Substitutions in a minibinder designed against replication factor A protein 3

The target is replication factor A protein 3 from Prymnesiales, or possibly one domain of it.

Target sequence: MSLPTARITAQHLQTGQFNGRLVRAVGKLVNEDGNIATLQLAGEGPTASIHCPGGTSEFSGMSGKGYYEIVGTLNHDGTIAQMQTVFMGENFDLNMYAEMVTLTHQFPDLF

Starting binder sequence: SEEEEVLEEAIKLAENGDRAKLKELFSKASKKELAKYYIKLIDMNLNYELIFEVIHEVMKSKR

Predicted structure:
Amino acid sequence: MSLPTARITAQHLQTGQFNGRLVRAVGKLVNEDGNIATLQLAGEGPTASIHCPGGTSEFSGMSGKGYYEIVGTLNHDGTIAQMQTVFMGENFDLNMYAEMVTLTHQFPDLF
Amino acid sequence: SEEEEVLEEAIKLAENGDRAKLKELFSKASKKELAKYYIKLIDMNLNYELIFEVIHEVMKSKR
Repeated sequence: MSLPTARITAQHLQTGQFNGRLVRAVGKLVNEDGNIATLQLAGEGPTASIHCPGGTSEFSGMSGKGYYEIVGTLNHDGTIAQMQTVFMGENFDLNMYAEMVTLTHQFPDLF
Repeated sequence: SEEEEVLEEAIKLAENGDRAKLKELFSKASKKELAKYYIKLIDMNLNYELIFEVIHEVMKSKR
């Protein structure tokens, strides 16, 4: 049985309460270079750096276009160590995602 | 499950472009249920733009 992952927004990342945990985050790809992808996560906050040990070739050509879900470990410095990536398309509604994820955190005992 | 049955119906309605029936279907659900449906669709990697639009519309109309 896999460990449950926490769905987070940029605001949750900034609180530190999910540091060290396996997380899911969705964002728009801003840039990729070498083994680092930079995403603007759903919600308001700074961009997140995704450390990709296998490289960033899956993001090729998608800077400023593609939306991605990242599954990985949230480091205490606010970076995410990538384990999985899911392409979410080029027309993903980050605001809706942030609203829905925030709502799920308000009712964790009912999910 | 009931969740799966609702989502299966929603997918059929979306494939037919039936916004009115999608809105009727989701209007029966609570905010919490709608959030669960939304998250489930994300987990299934299902990109039904019409379903997301209607869920969002219905969410905004609920108190």

The structures and effects on binding described here are estimates from a computational model, and none has been measured.

The first variant carries Lys31Leu in the binder's third helix, where the lysine only grazes target Leu103. Compared with the starting design, its predicted binding is far better, and the substitution is carried forward. Leucine also only grazes Leu103, while binder Ala35 gains target Phe111 and binder Ile42 loses target Met88. The contacts hardly explain so large a gain, though a nonpolar side chain may suit this hydrophobic edge better than a charged one.

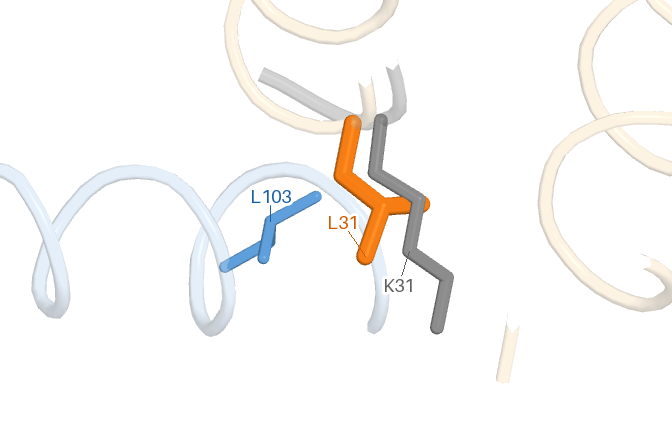
Lys31Leu beside target Leu103, with the old side chain in gray, the new one in orange and the target in blue. Each close-up shows one of several predicted models, with close polar atoms joined by dashes; the discussion ignores those that don't recur across predictions.

Ile39Phe, in the same helix, replaces an isoleucine that rests against target Arg7, Thr104 and Phe111. It likely makes binding neither tighter nor looser than in the best design so far, and is not kept. The ring adds target Tyr97, Met100 and Val101, and binder Lys32 and Asp43 form salt bridges with target Asp109 and Arg24, although binder Ala35 loses target Phe111. The site appears to have room for a ring without rewarding it.

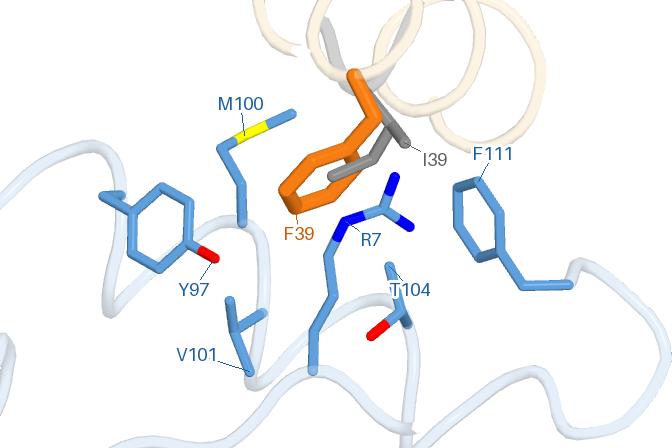
Ile39Phe with target Arg7, Tyr97, Met100, Val101, Thr104 and Phe111.

Phe52Tyr adds a hydroxyl to a ring in the binder's fourth helix that lies against target Met96. In the model it seems inconsequential for binding, and phenylalanine stays. Tyrosine only brushes Met96, suggesting that close contact here is dispensable.

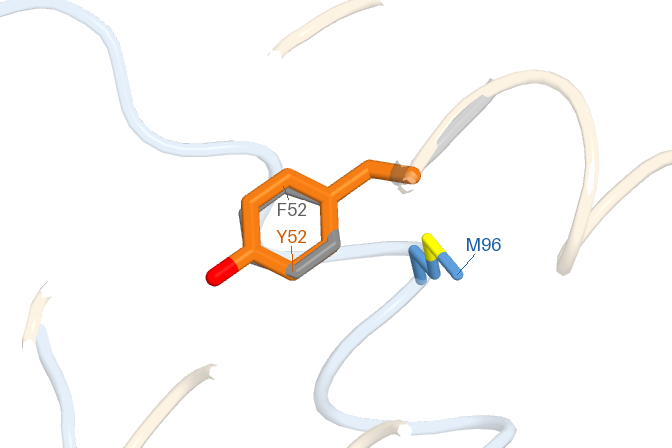
Phe52Tyr beside target Met96.

Tyr38Ile removes a third-helix ring that contacts target Met96, Tyr97 and Met100. Against the best design so far, its predicted binding is worse, and it is set aside. The binder shifts, leaving isoleucine against target Met100 and Thr104, and binder Ile42 and Phe52 lose target Phe92 and Met96. Despite new contacts at binder positions 31 and 32, the shorter side chain probably cannot fill the tyrosine's place.

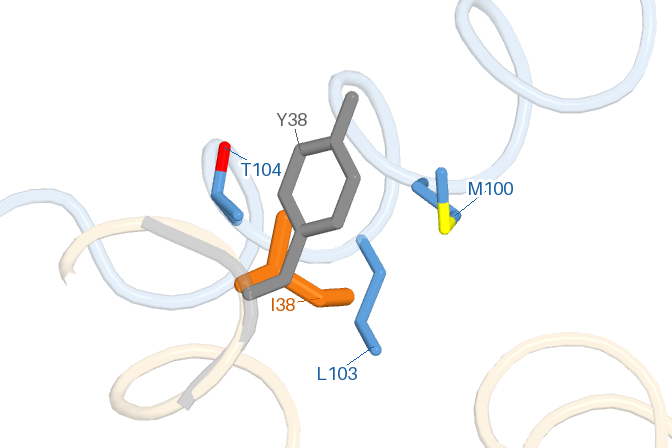
Tyr38Ile near target Met100, Leu103 and Thr104, with the old binder laid onto the new pose.

Ala35Phe enlarges a small third-helix residue that touches target Phe111. It likely makes a far looser binder and is discarded. The ring reaches target Met100 and Leu103 as well, but the binder moves. New contacts form elsewhere, while binder Lys32 loses target Phe107 and binder Phe52 and Ile55 lose target Met96. A rigid ring may be too bulky for this space.

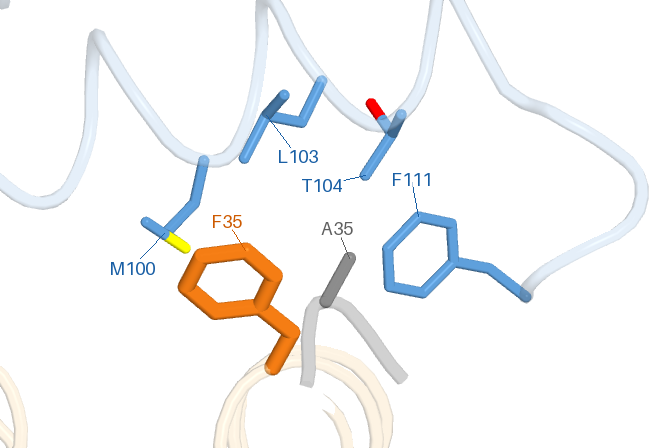
Ala35Phe with target Met100, Leu103, Thr104 and Phe111.

Asn45Glu alters a binder loop residue that hydrogen-bonds to the backbone of target Phe87, in a strand. The substitution is predicted to be unfavorable and is not retained. Glutamate lies against target Val86 without that bond, and a new salt bridge from binder Lys32 to target Asp109 does not compensate. The lost hydrogen bond is the probable cause.

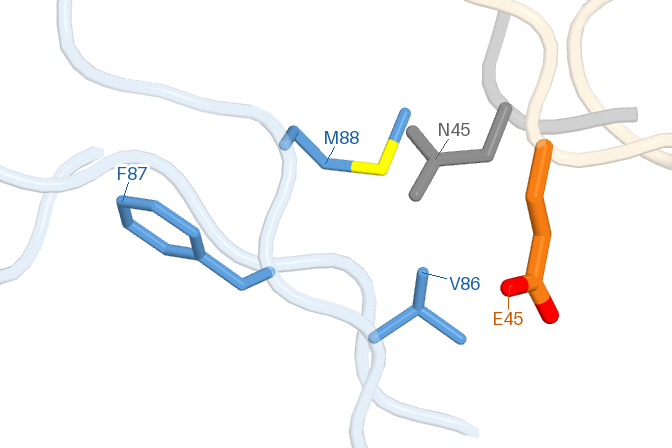
Asn45Glu beside target Val86, Phe87 and Met88.

Phe52Trp enlarges the binder ring that rests on target Met96. Its computed binding is far worse than that of the best design so far, so phenylalanine remains. Tryptophan still contacts Met96, and binder Ile42 regains target Met88, so the contacts do not explain the loss. Since tyrosine is tolerated, the wider indole may crowd its surroundings.

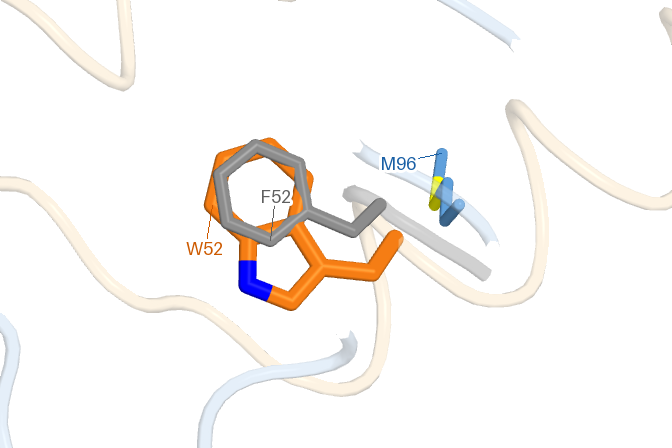
Phe52Trp beside target Met96.

Ile55Ala shortens another fourth-helix residue in contact with target Met96. It likely loosens binding greatly and is dropped. The model cannot place this variant reliably, so its contacts are unknown. Isoleucine may support the binder's own helical packing as well as the interface.

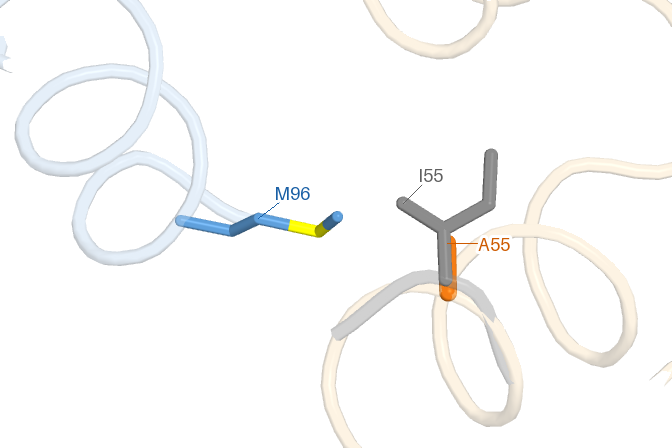
Ile55Ala near target Met96, with the variant laid onto the earlier design's pose.

Ile39Leu exchanges the binder isoleucine touching target Arg7, Thr104 and Phe111 for its isomer. In the model this seems highly unfavorable, and isoleucine stays. Leucine keeps Arg7 and Thr104 but loses Phe111, and lacks the additional reach of phenylalanine. Side-chain shape, beyond hydrophobicity alone, probably matters here.

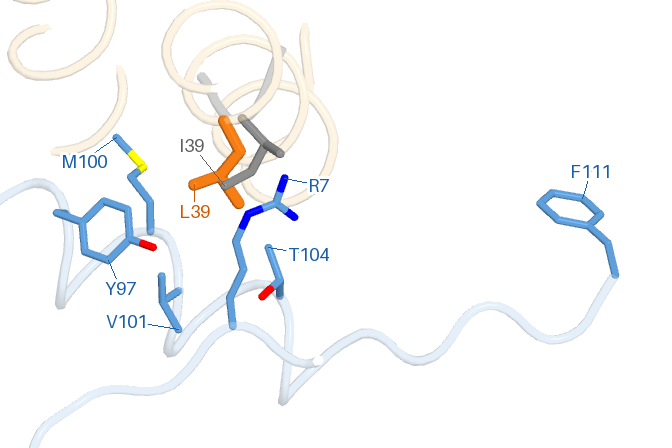
Ile39Leu with target Arg7, Tyr97, Met100, Val101, Thr104 and Phe111.

Tyr38Trp enlarges the binder ring that meets target Met96, Tyr97 and Met100. Its binding is predicted to be worse than that of the best design so far, and it is not adopted. Tryptophan adds target Arg7, Val101 and Thr104 but leaves Met96, as does binder Ile55. With both a smaller and a larger replacement faring worse, tyrosine appears to match this site best.

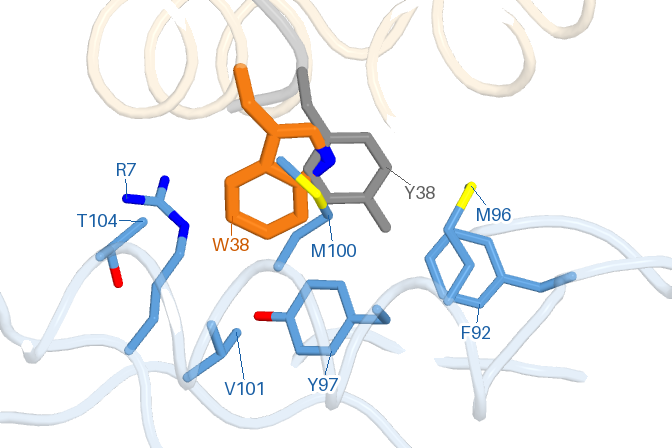
Tyr38Trp with target Arg7, Phe92, Met96, Tyr97, Met100, Val101 and Thr104.

Asn45His replaces the binder loop amide that bonds to the backbone of target Phe87. It likely makes a looser binder, so asparagine is retained. Like glutamate, histidine touches target Val86 and forfeits the bond, which suggests that the length and geometry of asparagine are what the strand requires.

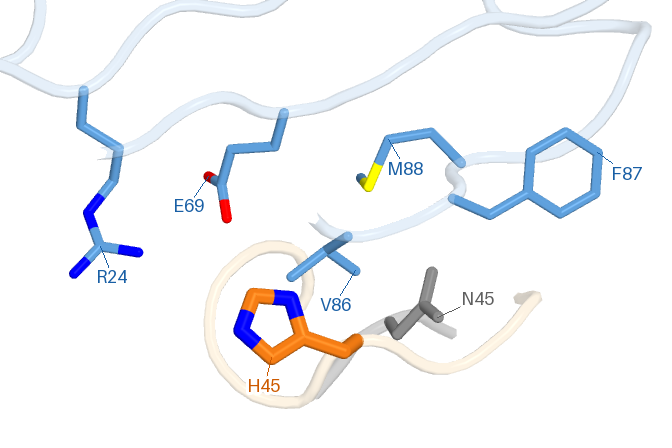
Asn45His with target Arg24, Glu69, Val86, Phe87 and Met88.

Leu34Ala trims a third-helix residue that makes only glancing contact with target Met100. It is computed to be highly unfavorable and is discarded. Alanine has no persistent target contact, and the binder shifts: its Ala35 and Ile39 move onto target Met100, while its Tyr38, Phe52 and Ile55 all leave target Met96. Leucine may act mainly by holding the binder's helices in position.

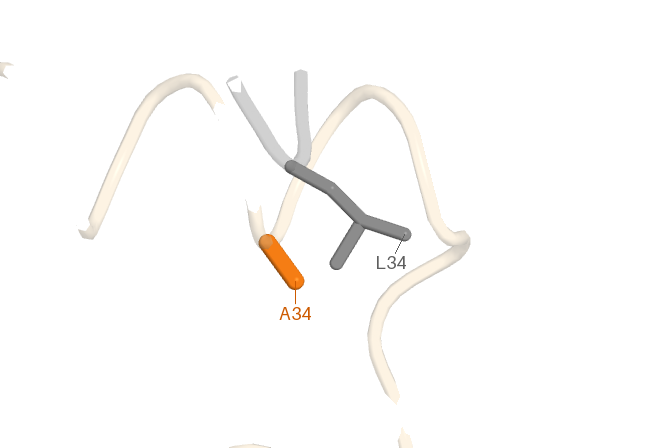
Leu34Ala, with no target residue close enough to be drawn.

Glu53Arg reverses the charge of a fourth-helix residue with no lasting target contact. Its predicted binding is better, and it joins Lys31Leu in the best design so far. Arginine makes no lasting contact either, so the interface offers no direct explanation. Longer-range electrostatics or interactions within the binder may contribute.

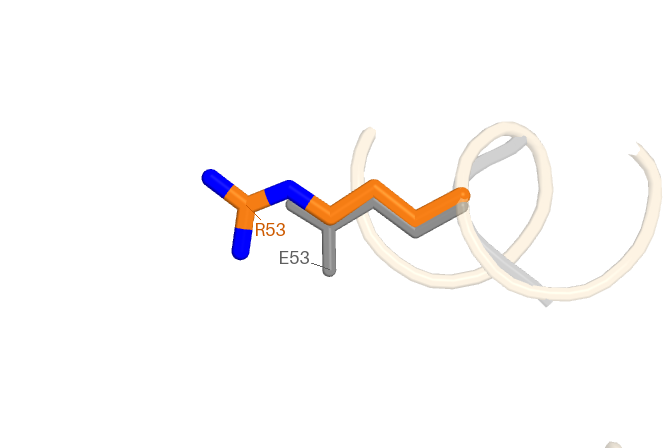
Glu53Arg, with no target residue near enough to be shown.

Lys36Glu reverses the charge of a third-helix residue lying against target Leu110. It likely loosens binding relative to the updated design and is not kept. Glutamate retains Leu110 and adds target Phe111, so lost contact is not the cause. A negative charge may be poorly suited to this hydrophobic loop, which also carries target Asp109.

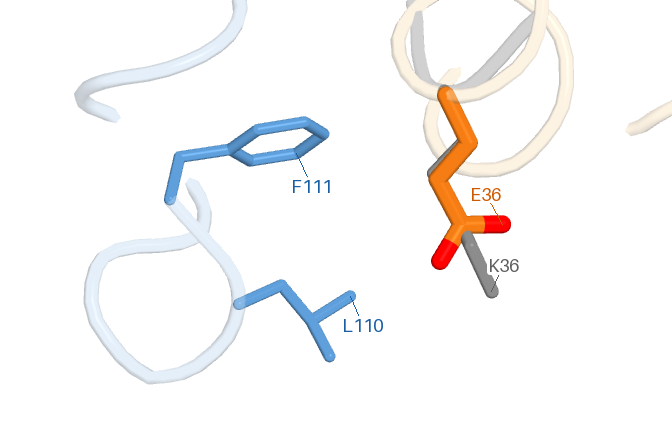
Lys36Glu beside target Leu110 and Phe111.

Lys32Gly removes a third-helix side chain that rests on target Phe107. The model finds it highly unfavorable, and lysine stays. Glycine only skims target Phe107, Leu110 and Phe111, and binder Asn45 loses its bond to the backbone of target Phe87. The lysine's aliphatic stem probably supplies useful packing, and glycine may also destabilize the helix.

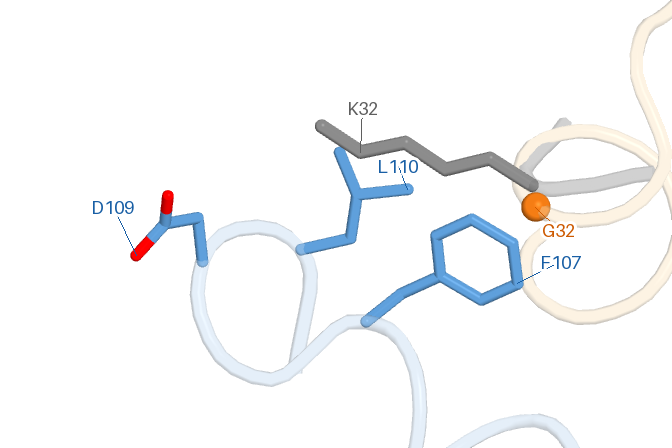
Lys32Gly near target Phe107, Asp109 and Leu110.

Ala35Leu enlarges the binder alanine, which in the best design so far touches target Leu103. Its predicted binding is better, and it is carried forward. Leucine contacts target Met100, Leu103, Thr104, Phe107 and Phe111. Binder Ile42 and His56 gain target Tyr97 and Met100, while binder Ile55 loses target Met96. Smaller and more flexible than phenylalanine, leucine appears to fill this hollow without displacing the binder.

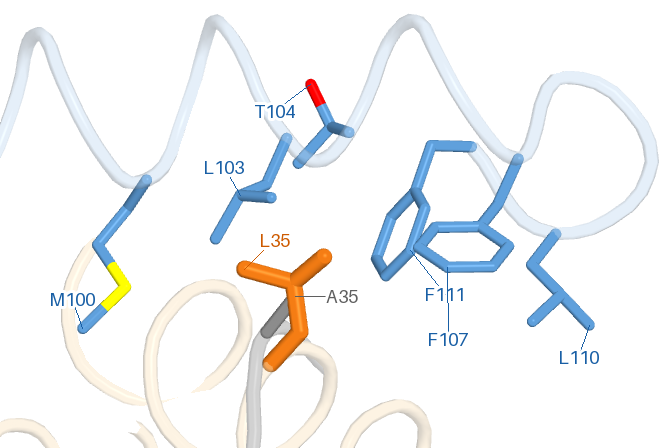
Ala35Leu with target Met100, Leu103, Thr104, Phe107, Leu110 and Phe111.

Ile39Phe is now made alongside Leu35, again replacing a binder isoleucine that touches target Arg7, Thr104 and Phe111. It likely leaves binding neither tighter nor looser, and is not adopted. The ring gains target Tyr97, Met100 and Val101 but gives up Phe111, so losing that contact alone is unlikely to explain the Ile39Leu result. Binder Tyr38 and Ile42 lose target Met96 and Tyr97, while binder Leu31 gains target Phe107 and binder Asp43 pairs with target Arg24. These changes may roughly cancel.

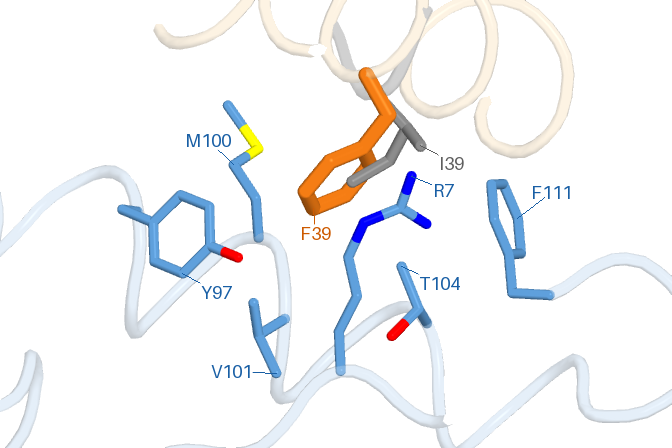
Ile39Phe in the Leu35 design, with target Arg7, Tyr97, Met100, Val101, Thr104 and Phe111.

The best design overall is Lys31Leu+Ala35Leu+Glu53Arg. It is predicted to bind far better than the starting design, with a confidently modelled interface.

Final binder sequence: SEEEEVLEEAIKLAENGDRAKLKELFSKASLKELLKYYIKLIDMNLNYELIFRVIHEVMKSKR

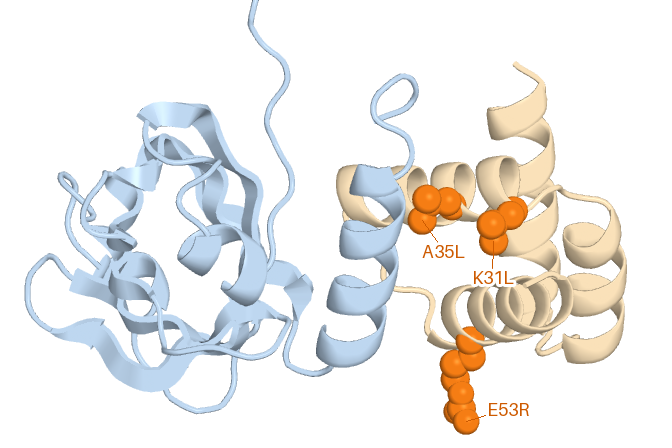
The final complex, with the target in pale blue, the binder in pale orange and the substituted side chains as orange spheres.

The predictions favor a binder that covers the target's hydrophobic helix from Met96 to Thr104, and the following loop, with side chains of closely matched size. The binder's third helix carries most of this interface, with leucine at 35, tyrosine at 38, isoleucine or phenylalanine at 39, and lysines at 32 and 36 against the loop. Binder Ile42 covers target Met88, Phe92 and Tyr97, and binder His56 and Met59 meet target Met100, although these three binder positions are untested. Polar anchors include the short amide of binder Asn45 against the backbone of target Phe87, along with the untested bonds from binder Asp43 to target Arg7 and from binder Asn47 to the backbone of target Asn91.

The predictions also favor binder Leu31, Leu34, Arg53 and Ile55, despite their slight or absent direct contact, and phenylalanine or tyrosine at 52. They disfavor oversized rings (phenylalanine at 35, tryptophan at 38 or 52), truncation at 32, 34 or 55, isoleucine at 38, leucine at 39, glutamate at 36, and glutamate or histidine at 45. Additional contacts alone do not ensure better predicted binding, and each variant seen to shift the binder's pose fares worse.